# Redesigning a minibinder against a Terrabacteria morphogenetic protein

Target, a morphogenetic protein from the Terrabacteria group (possibly a single domain of it): MSRVLPILFNTDMVRAILDGRKTVTRRVIKHPPHPDMPDSHNYCRMPLWMRIGKNECGFRTLHYMDVVEQSPFKPTRYFESLAPFDKGDILYVRETWAEWTGGYLYKAWQEPLVQPGKSAVMRWHPSIHMPKEAARIWLKVMDVRAEQLQEITNEQILKEGIKKEAVEHYMAQFPETTEQWVHAAHFLPFSDLWNSTIRKSEFDLYSWDSNPWVWAIEFERCEKPEEN

Starting minibinder: DIEDEFDKLLKELKSIIRFLRKSGLGRSTESVFFRVLTYMLRQAVKYVDPDDPDEIKKLREVIKEFEAMLKIYRKMKKN

A model of the two together, with the target as the first chain:
């Protein structure tokens, strides 16, 4: 039936989900390095075509063809990138957590500005180690799209969890309120957030300015599924 | 009455360039406006009609202004 899969979110993104602000997340579509060019990034800059399909096992994939050379008589290469999730999947959120007598604690319960040494929790565990039994946030995948990162709209930026106050902060600095300036006020805080999640070694490939391909994954909160 | 997307983008590019030239702002805010300028320039290149010599000429003029402004900005950062 539906798959049940983990998804990791940092504490700020968990808070955004709980606040009802965040209903979409974007994940980079990575390509394997080309075997003959180990430092190359198998990056399709100008694909001939793209479509979302399914592989031999029925999993959602991005299918595309790229021009290997700038000649119509040279072969193109077929690429396949597996989507992490599909419509109908149930996700359990793994977040920064701790054990406590009688249950679990979640860092998202804390005030965002709690200073070190003022927290009752001495040691928080990273989200990657959170057991499924500790999960309290369940999401249903409503849609999966392949997009270039910079195609994101103002509405989608807000659905990524960017607060309207951050947008207003940039708007106050701008000389005009035309559509282009309003969009800039949205993508600037989002681009900063995006870039903060990219490893330095991969920055040239997957930064905002590189405009990488991403899976855009729309979701809603749902009830924990019953065990079969 | 409805301006095309290319003309809108050119107007916004010129507005940013004019603002940057008049700016008494410190270095911390100028990088934000260069990021916006870069975005809008990429959009203008996307929407330009490659077969319209007038649009190509307008785009080249804005690129020259952008390059001149960027050269000035880089000098200010080094000092």
């Amino acid at each position: 039936m539906s798959r049940v899969l983990p998804i990791l979110f940092n504490t700020d993104m968990v808070r955004a989900i709980l606040d009802g602000r965040k209903t979409v997340t974007r994940r980079v579509i990575k390509h394997p390095p080309h075997p003959d060019m180990p430092d190359s990034h198998n990056y399709c800059r100008m694909p001939l075509w793209m479509r979302i399909g399914k592989n031999e096992c029925g999993f959602r994939t991005l299918h595309y063809m790229d021009v290997v050379e700038q000649s119509p008589f040279k072969p193109t290469r077929y690429f396949e990138s597996l989507a992490p999730f599909d419509k109908g999947d149930i996700l359990y959120v793994r977040e920064t957590w701790a054990e406590w007598t009688g249950g679990y604690l979640y860092k998202a319960w804390q005030e965002p500005l709690v200073q070190p040494g003022k927290s009752a929790v001495m040691r928080w565990h990273p989200s990657i180690h959170m057991p499924k039994e500790a999960a309290r946030i369940w999401l249903k995948v409503m849609d999966v799209r392949a997009e270039q990162l910079q195609e994101i709209t103002n509405e989608q930026i807000l659905k990524e969890g960017i607060k309207k106050e951050a947008v207003e902060h940039y708007m106050a600095q701008f000389p005009e309120t035309t559509e282009q300036w309003v969009h800039a006020a949205h993508f600037l805080p989002f681009s900063d957030l995006w870039n903060s999640t990219i490893r330095k070694s991969e920055f040239d490939l997957y930064s905002w300015d590189s405009n990488p391909w991403v899976w855009a994954i729309e979701f809603e909160r749902c009830e924990k599924p019953e065990e079969n | 009455d409805i301006e095309d997307e290319f003309d809108k983008l050119l107007k916004e590019l010129k507005s940013i360039i004019r603002f940057l030239r008049k700016s008494g702002l410190g270095r911390s805010t100028e990088s934000v406006f260069f990021r916006v300028l870069t975005y809008m320039l990429r959009q203008a290149v996307k929407y330009v009609d490659p077969d319209d010599p007038d649009e190509i000429k307008k785009l080249r003029e804005v690129i020259k202004e952008f390059e001149a402004m960027l050269k000035i900005y880089r000098k200010m950062k080094k000092n």

All structures and binding effects described here were computed, and none should be taken as an experimental result.

## Design 1: p.Glu5Thr and p.Glu12Lys

Two glutamates in the binder's first helix were replaced, one by threonine and one by lysine. The starting sequence served as the template, and since it had no reliable placement on the target, neither glutamate had a known partner. Relative to the template, the pair was predicted to be detrimental to binding. The new design could not be placed either, so the loss had no structural explanation.

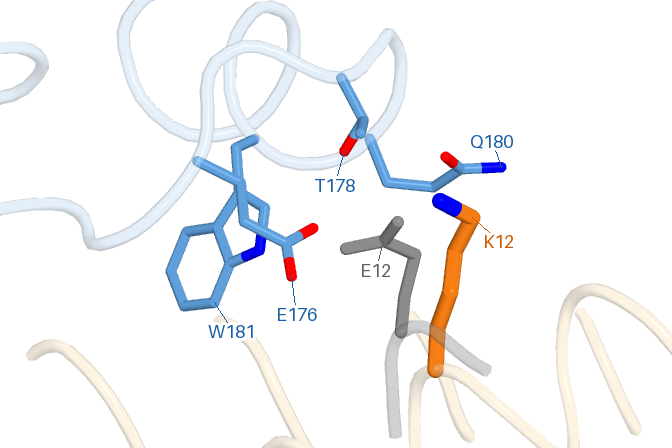
The binder's p.Glu12Lys change with target Glu176, Thr178, Gln180 and Trp181, showing the old side chain in gray, the new one in orange and target residues in blue. Dashes in these pictures mark polar contacts in a single prediction; a bond that most other predictions lack is treated as absent in the text.

## Design 2: p.Val36Ala

Val36, in the binder's second helix and without assignable contacts, was trimmed to alanine. Under this change, predicted affinity moved downward. The binding mode stayed unresolved, leaving the cause open.

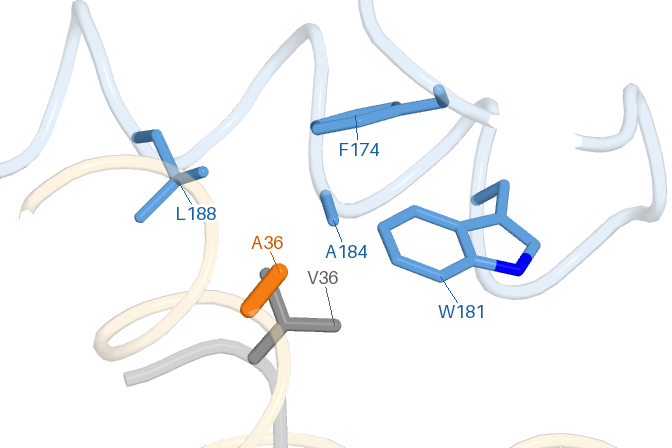
The binder's p.Val36Ala change with target Phe174, Trp181, Ala184 and Leu188.

## Design 3: p.Glu12Lys, p.Phe19Tyr and p.Val32Ala

In the first helix, Glu12 reversed its charge and Phe19 gained a hydroxyl, while Val32 in the second was shortened. None had defined partners. With these changes, the binder was expected to hold the target more loosely. No trustworthy complex emerged. Lys12 had now appeared in two unfavorable designs, though never alone.

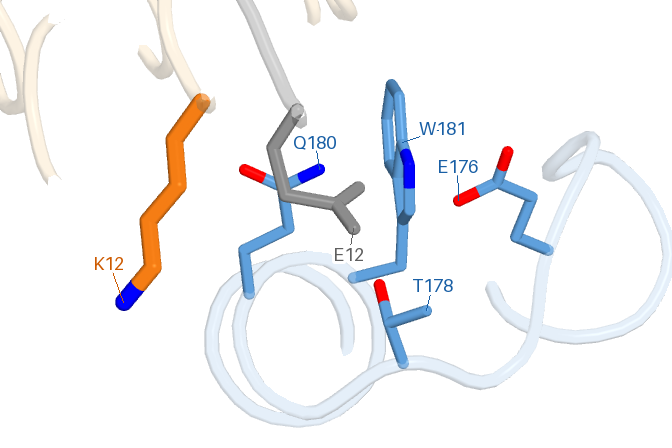
The binder's p.Glu12Lys change with target Glu176, Thr178, Gln180 and Trp181.

## Design 4: p.Phe19Trp, p.Phe33Ala and p.Tyr39Leu

Three aromatic residues with unknown contacts were exchanged: Phe19 in the first helix grew, while Phe33 and Tyr39 in the second lost their rings. Relative to the template, the combination seemed in the model to disfavor complex formation. Losing hydrophobic surface may have mattered, but there was no dependable structure to test that idea against.

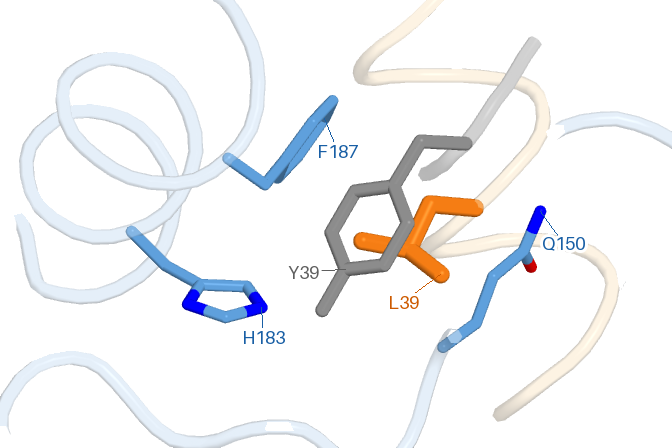
The binder's p.Tyr39Leu change with target Gln150, His183 and Phe187.

## Design 5: p.Leu9Val and p.Arg35Lys

These conservative changes kept Leu9's hydrophobicity in the first helix and Arg35's charge in the second. Neither original residue had an identifiable partner. The model judged the pair likely to harm binding relative to the template. Both replacements have less reach, although the still uncertain placement could not show whether that was responsible.

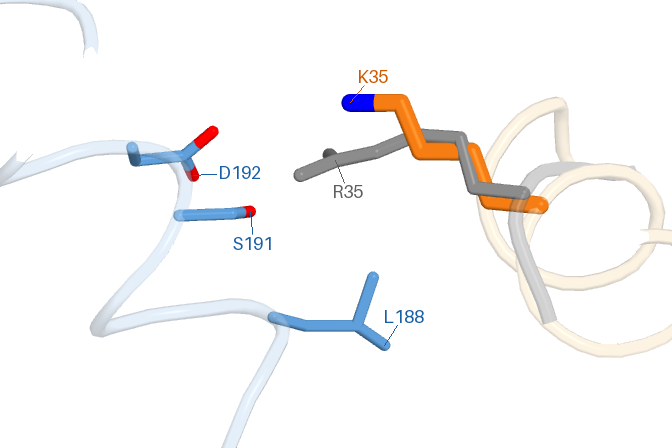
The binder's p.Arg35Lys change with target Leu188, Ser191 and Asp192.

## Design 6: p.Asn79Gln

The binder's C-terminal residue, in a loop and with no established contacts, was lengthened by a methylene group. Predicted affinity hardly moved. The complex remained undefined, but little effect is unsurprising when one amide replaces another at a chain end.

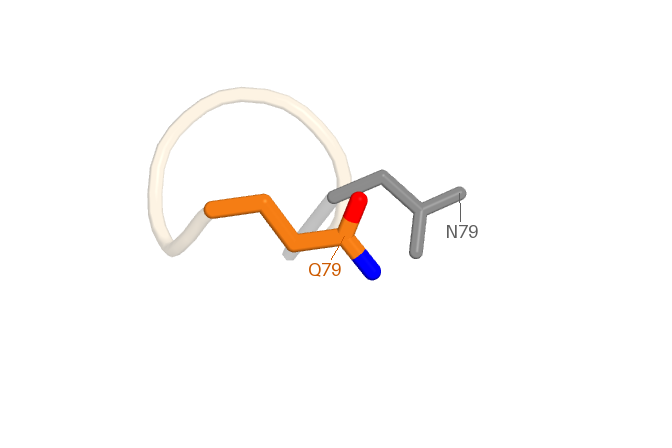
The binder's p.Asn79Gln change, with no target residue near enough to draw.

## Design 7: p.Tyr39Lys

A flexible, charged side chain replaced Tyr39 of the second helix, whose partners were unknown. This binder was predicted to bind more loosely than the template. It too lacked a credible placement, but because the change came alone, it suggested that position 39 preferred an aromatic ring to a positive charge.

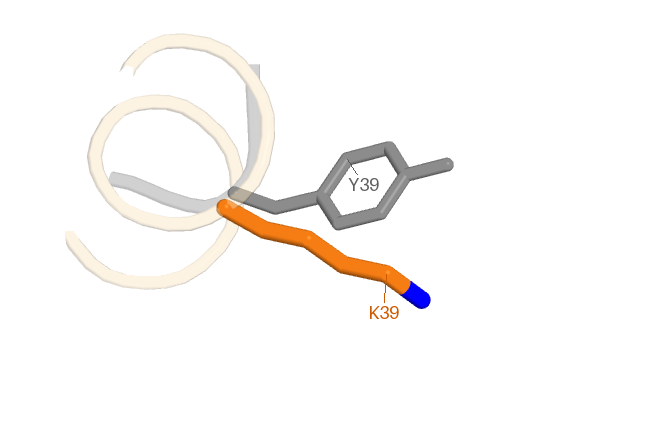
The binder's p.Tyr39Lys change, with the old binder laid onto the new pose and no target residue near enough to draw.

## Design 8: p.Ser15Lys

Ser15, in the first helix and with no assigned partner, became lysine. In the model, this seemed to leave complex formation essentially unaffected. The added charge did not settle the binder's position, and the starting sequence remained the template.

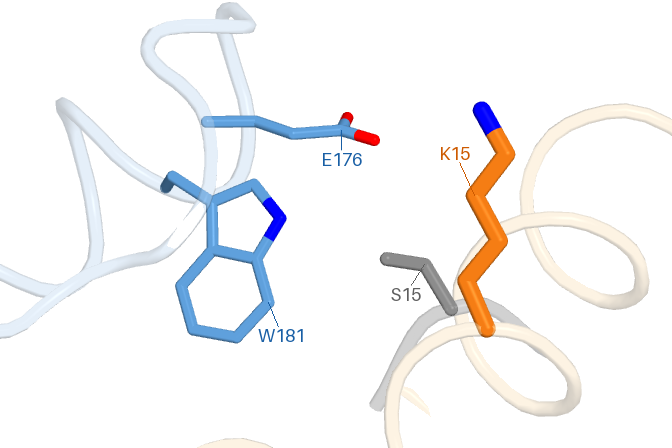
The binder's p.Ser15Lys change with target Glu176 and Trp181.

## Design 9: p.Phe19Arg, p.Phe33Ile and p.Thr38Lys

Positive charges entered the first helix at position 19 and the second at position 38, while Phe33 became a branched aliphatic residue. The old side chains had no defined contacts. Together, the changes were predicted to benefit binding, and this design became the template.

An interface could now be read. Binder Arg19 formed a salt bridge with target Glu176, Lys38 formed one with target Asp209, and Ile33 rested against target Phe174 and Trp181. A hydrophobic contact flanked by complementary charges plausibly helped fix the orientation, although no single change could be credited.

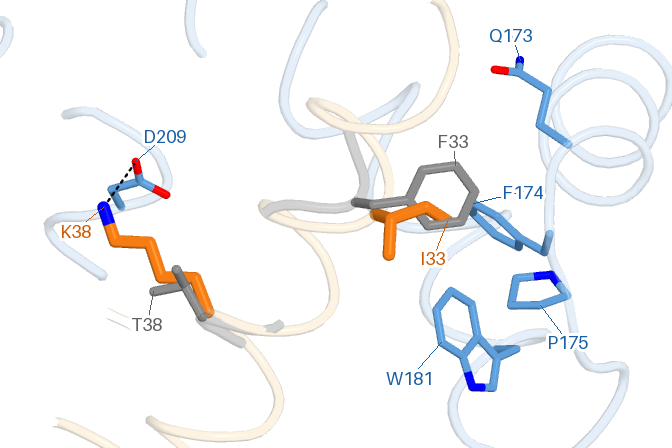
The binder's p.Phe33Ile and p.Thr38Lys changes with target Gln173, Phe174, Pro175, Trp181 and Asp209.

## Design 10: p.Val32Asn

Val32 of the second helix, which lay against target Tyr170 and Phe174, became asparagine. Under this change, computed affinity moved upward, and Asn32 was carried forward.

The asparagine kept the Tyr170 contact, met target Leu188 instead of Phe174, and hydrogen-bonded to target Gln173. The likely advantage was an amide that could both pack and pair with a polar neighbor, which neither valine nor the alanine of design 3 could do.

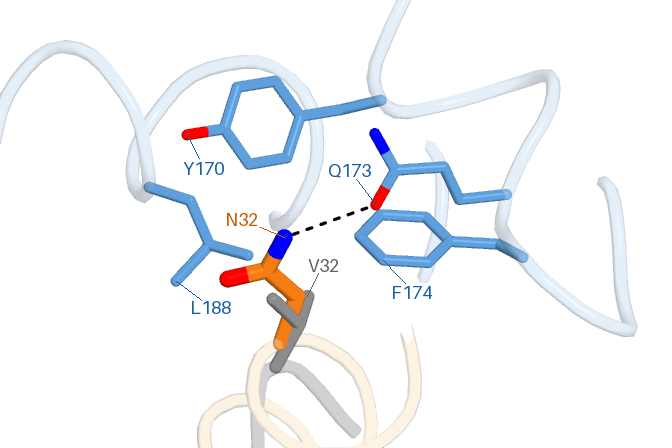
The binder's p.Val32Asn change with target Tyr170, Gln173, Phe174 and Leu188.

## Design 11: p.Leu9Glu and p.Tyr39Asn

Leu9 in the first helix only grazed target Gln180, and Tyr39 in the second leaned on target Phe187. With both made polar, the binder was expected to bind more loosely, so the template was retained.

Glu9 hydrogen-bonded to Gln180, and Asn39 still touched Phe187. Binder Arg35 gained a hydrogen bond to the backbone of target Leu188, and Arg42 reached target Gln150. However, binder Ile33 lost target Pro175, and Leu37 lost target Trp181. The new polar bonds apparently failed to repay the lost hydrophobic packing. Removing the ring at position 39 was a reasonable suspect given design 7, though Glu9 may have contributed.

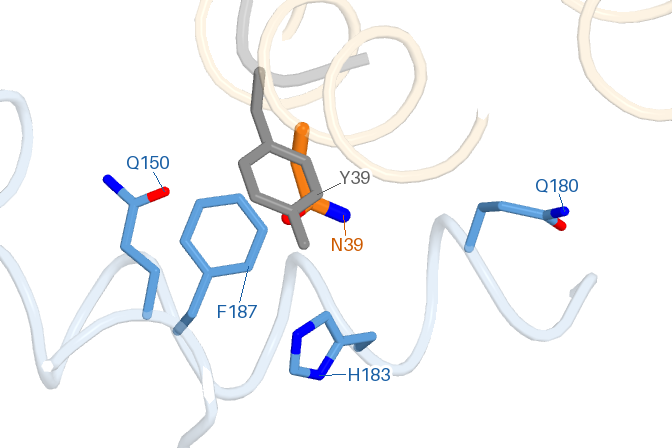
The binder's p.Tyr39Asn change with target Gln150, Gln180, His183 and Phe187.

## Design 12: p.Asp1Ser and p.Ser15Arg

Asp1 at the binder's N-terminus became serine, and Ser15 in the first helix became arginine. Neither had touched the target consistently. Relative to the template, the pair seemed in the model to favor complex formation strongly, and both changes were kept.

Neither new residue made a lasting contact, so local interactions did not explain the large gain. Elsewhere, binder Met40 met target Trp181, and Met69 met target Pro175 and Glu176. Binder Ile16 and Ile33 left Trp181, and Arg19 lost its salt bridge. A more positive binder might have suited this acidic region, but lysine alone at position 15 had done little in the starting sequence.

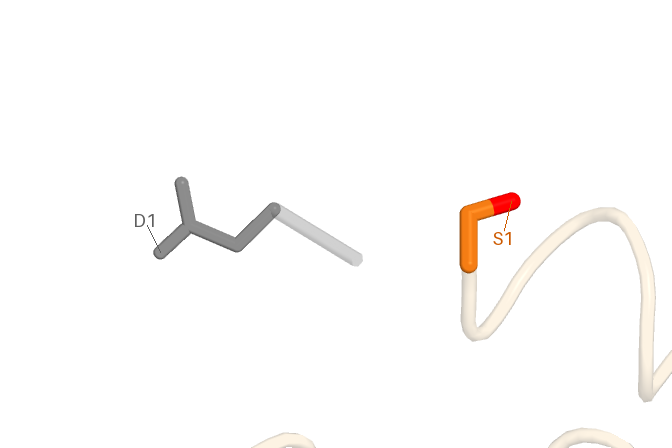
The binder's p.Asp1Ser change, with the old binder laid onto the new pose and no target residue near enough to draw.

## Design 13: p.Ile16Gly, p.Val36Ala and p.Tyr39Phe

Ile16 in the first helix, by now without a steady partner, lost its side chain. In the second helix, Val36, which touched target Phe174, Trp181, Ala184 and Leu188, was shortened, and Tyr39, on target Phe187, shed its hydroxyl. The set was predicted to be beneficial for binding and became the template.

The binder shifted. Gly16 brushed target Pro175 and Trp181, Ala36 retained Phe174 and Trp181, and Phe39 nestled among target Gln150, His183, Phe187 and Trp208. Binder Glu12 gained packing and a hydrogen bond with target Thr178. On the other hand, Ile33 and Met69 left Pro175, Met69 also left Glu176, and binder Glu5 approached the like-charged target Glu179.

Smaller side chains may have let the helices reseat and bury the phenylalanine. Since p.Val36Ala alone had been unfavorable in the starting sequence, its value here either depended on context or was negative and outweighed.

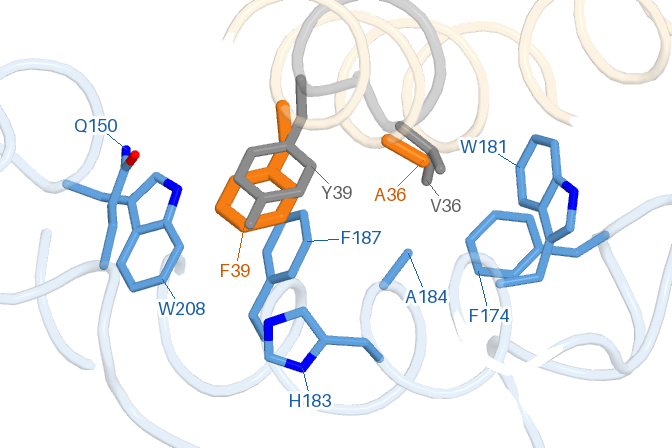
The binder's p.Val36Ala and p.Tyr39Phe changes with target Gln150, Phe174, Trp181, His183, Ala184, Phe187 and Trp208.

## Design 14: p.Glu12Gln

Glu12 in the first helix hydrogen-bonded to target Thr178 and Trp181, and packed against both and against Gln180. When it became glutamine, predicted affinity stayed about level, and the template was unchanged. Gln12 reproduced all these contacts, suggesting that shape and a hydrogen-bond acceptor mattered more than negative charge. Lysine, tried earlier, offers no such acceptor.

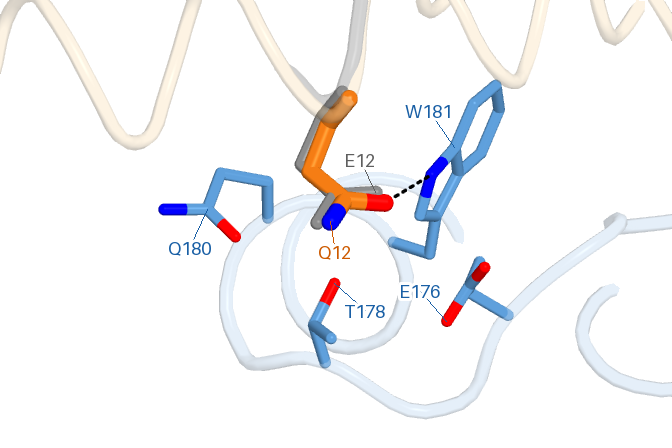
The binder's p.Glu12Gln change with target Glu176, Thr178, Gln180 and Trp181.

## Design 15: p.Arg15Tyr and p.Phe39Leu

In the template, Arg15 of the first helix now lay along target Glu176 and formed a salt bridge with it, while Phe39 of the second sat among Gln150, His183, Phe187 and Trp208. With tyrosine and leucine in their places, the binder was predicted to bind far more loosely, and neither change was kept.

Tyr15 packed against target Pro175 and Glu176 but offered the latter a hydrogen bond in place of the salt bridge. Leu39 reached only target Ala184 and Phe187. Binder Asn32 lost target Leu188, Arg35 its hydrogen bond to target Ser191, and Lys38 its salt bridge to target Asp209. Binder Arg42 took up Asp209, Leu9 met Gln180 and Ile33 regained Pro175, evidently without compensating. Losing a charge pair and underfilling the aromatic site probably lay behind the drop, in unknown proportions.

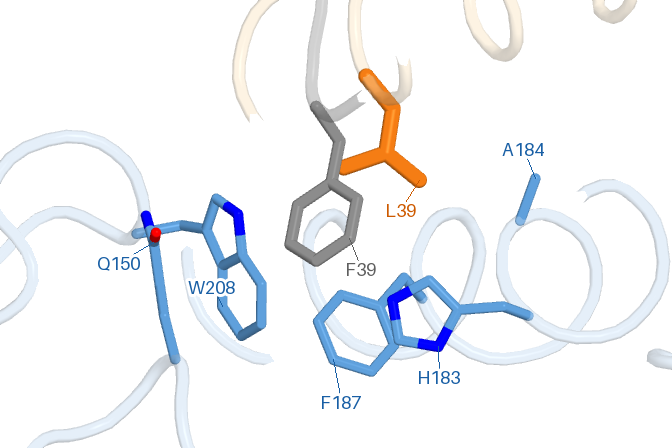
The binder's p.Phe39Leu change with target Gln150, His183, Ala184, Phe187 and Trp208.

## The resulting binder

Design 13 was the best overall, with a confidently modelled interface and far better predicted binding than the start. It combined the changes of designs 9, 10, 12 and 13.

Its sequence: SIEDEFDKLLKELKRGIRRLRKSGLGRSTESNIFRALKFMLRQAVKYVDPDDPDEIKKLREVIKEFEAMLKIYRKMKKN

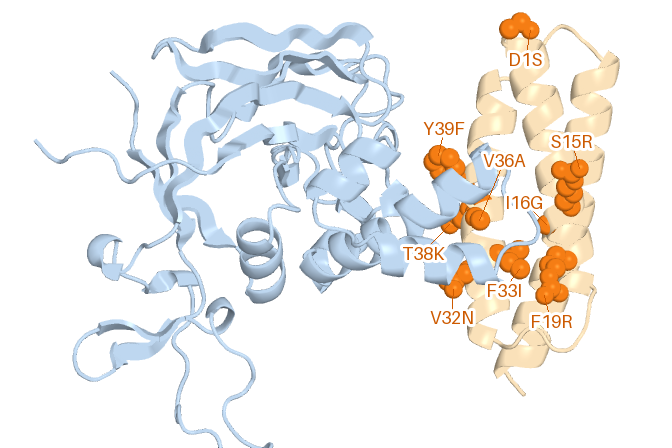
The whole final complex, with the target in pale blue, the binder in pale orange and side chains that differ from the start as orange spheres.

## What this target wants from a binder

The predictions favored a hydrophobic core supplied by the binder's second helix. Ile33 and Ala36 covered target Phe174 and Trp181, with Leu37 and Met40 also against Trp181. Position 39 was best served by an aromatic ring, with phenylalanine fitting among target Gln150, His183, Phe187 and Trp208.

Around that core, the models favored matched polar groups: an amide at binder position 32 for target Gln173, and a glutamate or glutamine at position 12 for target Thr178 and Trp181. Positive side chains answered the acidic rim, pairing binder Arg15 with target Glu176, Arg35 with Asp192, and Lys38 with Asp209.

The predictions argued most consistently against giving up the ring at position 39. Lysine at 12, lysine at 35 and tyrosine at 15 also appeared only in unfavorable designs, although always alongside other changes. Shrinking position 36 was favored only together with the changes at 16 and 39, so it should not be assumed to help by itself.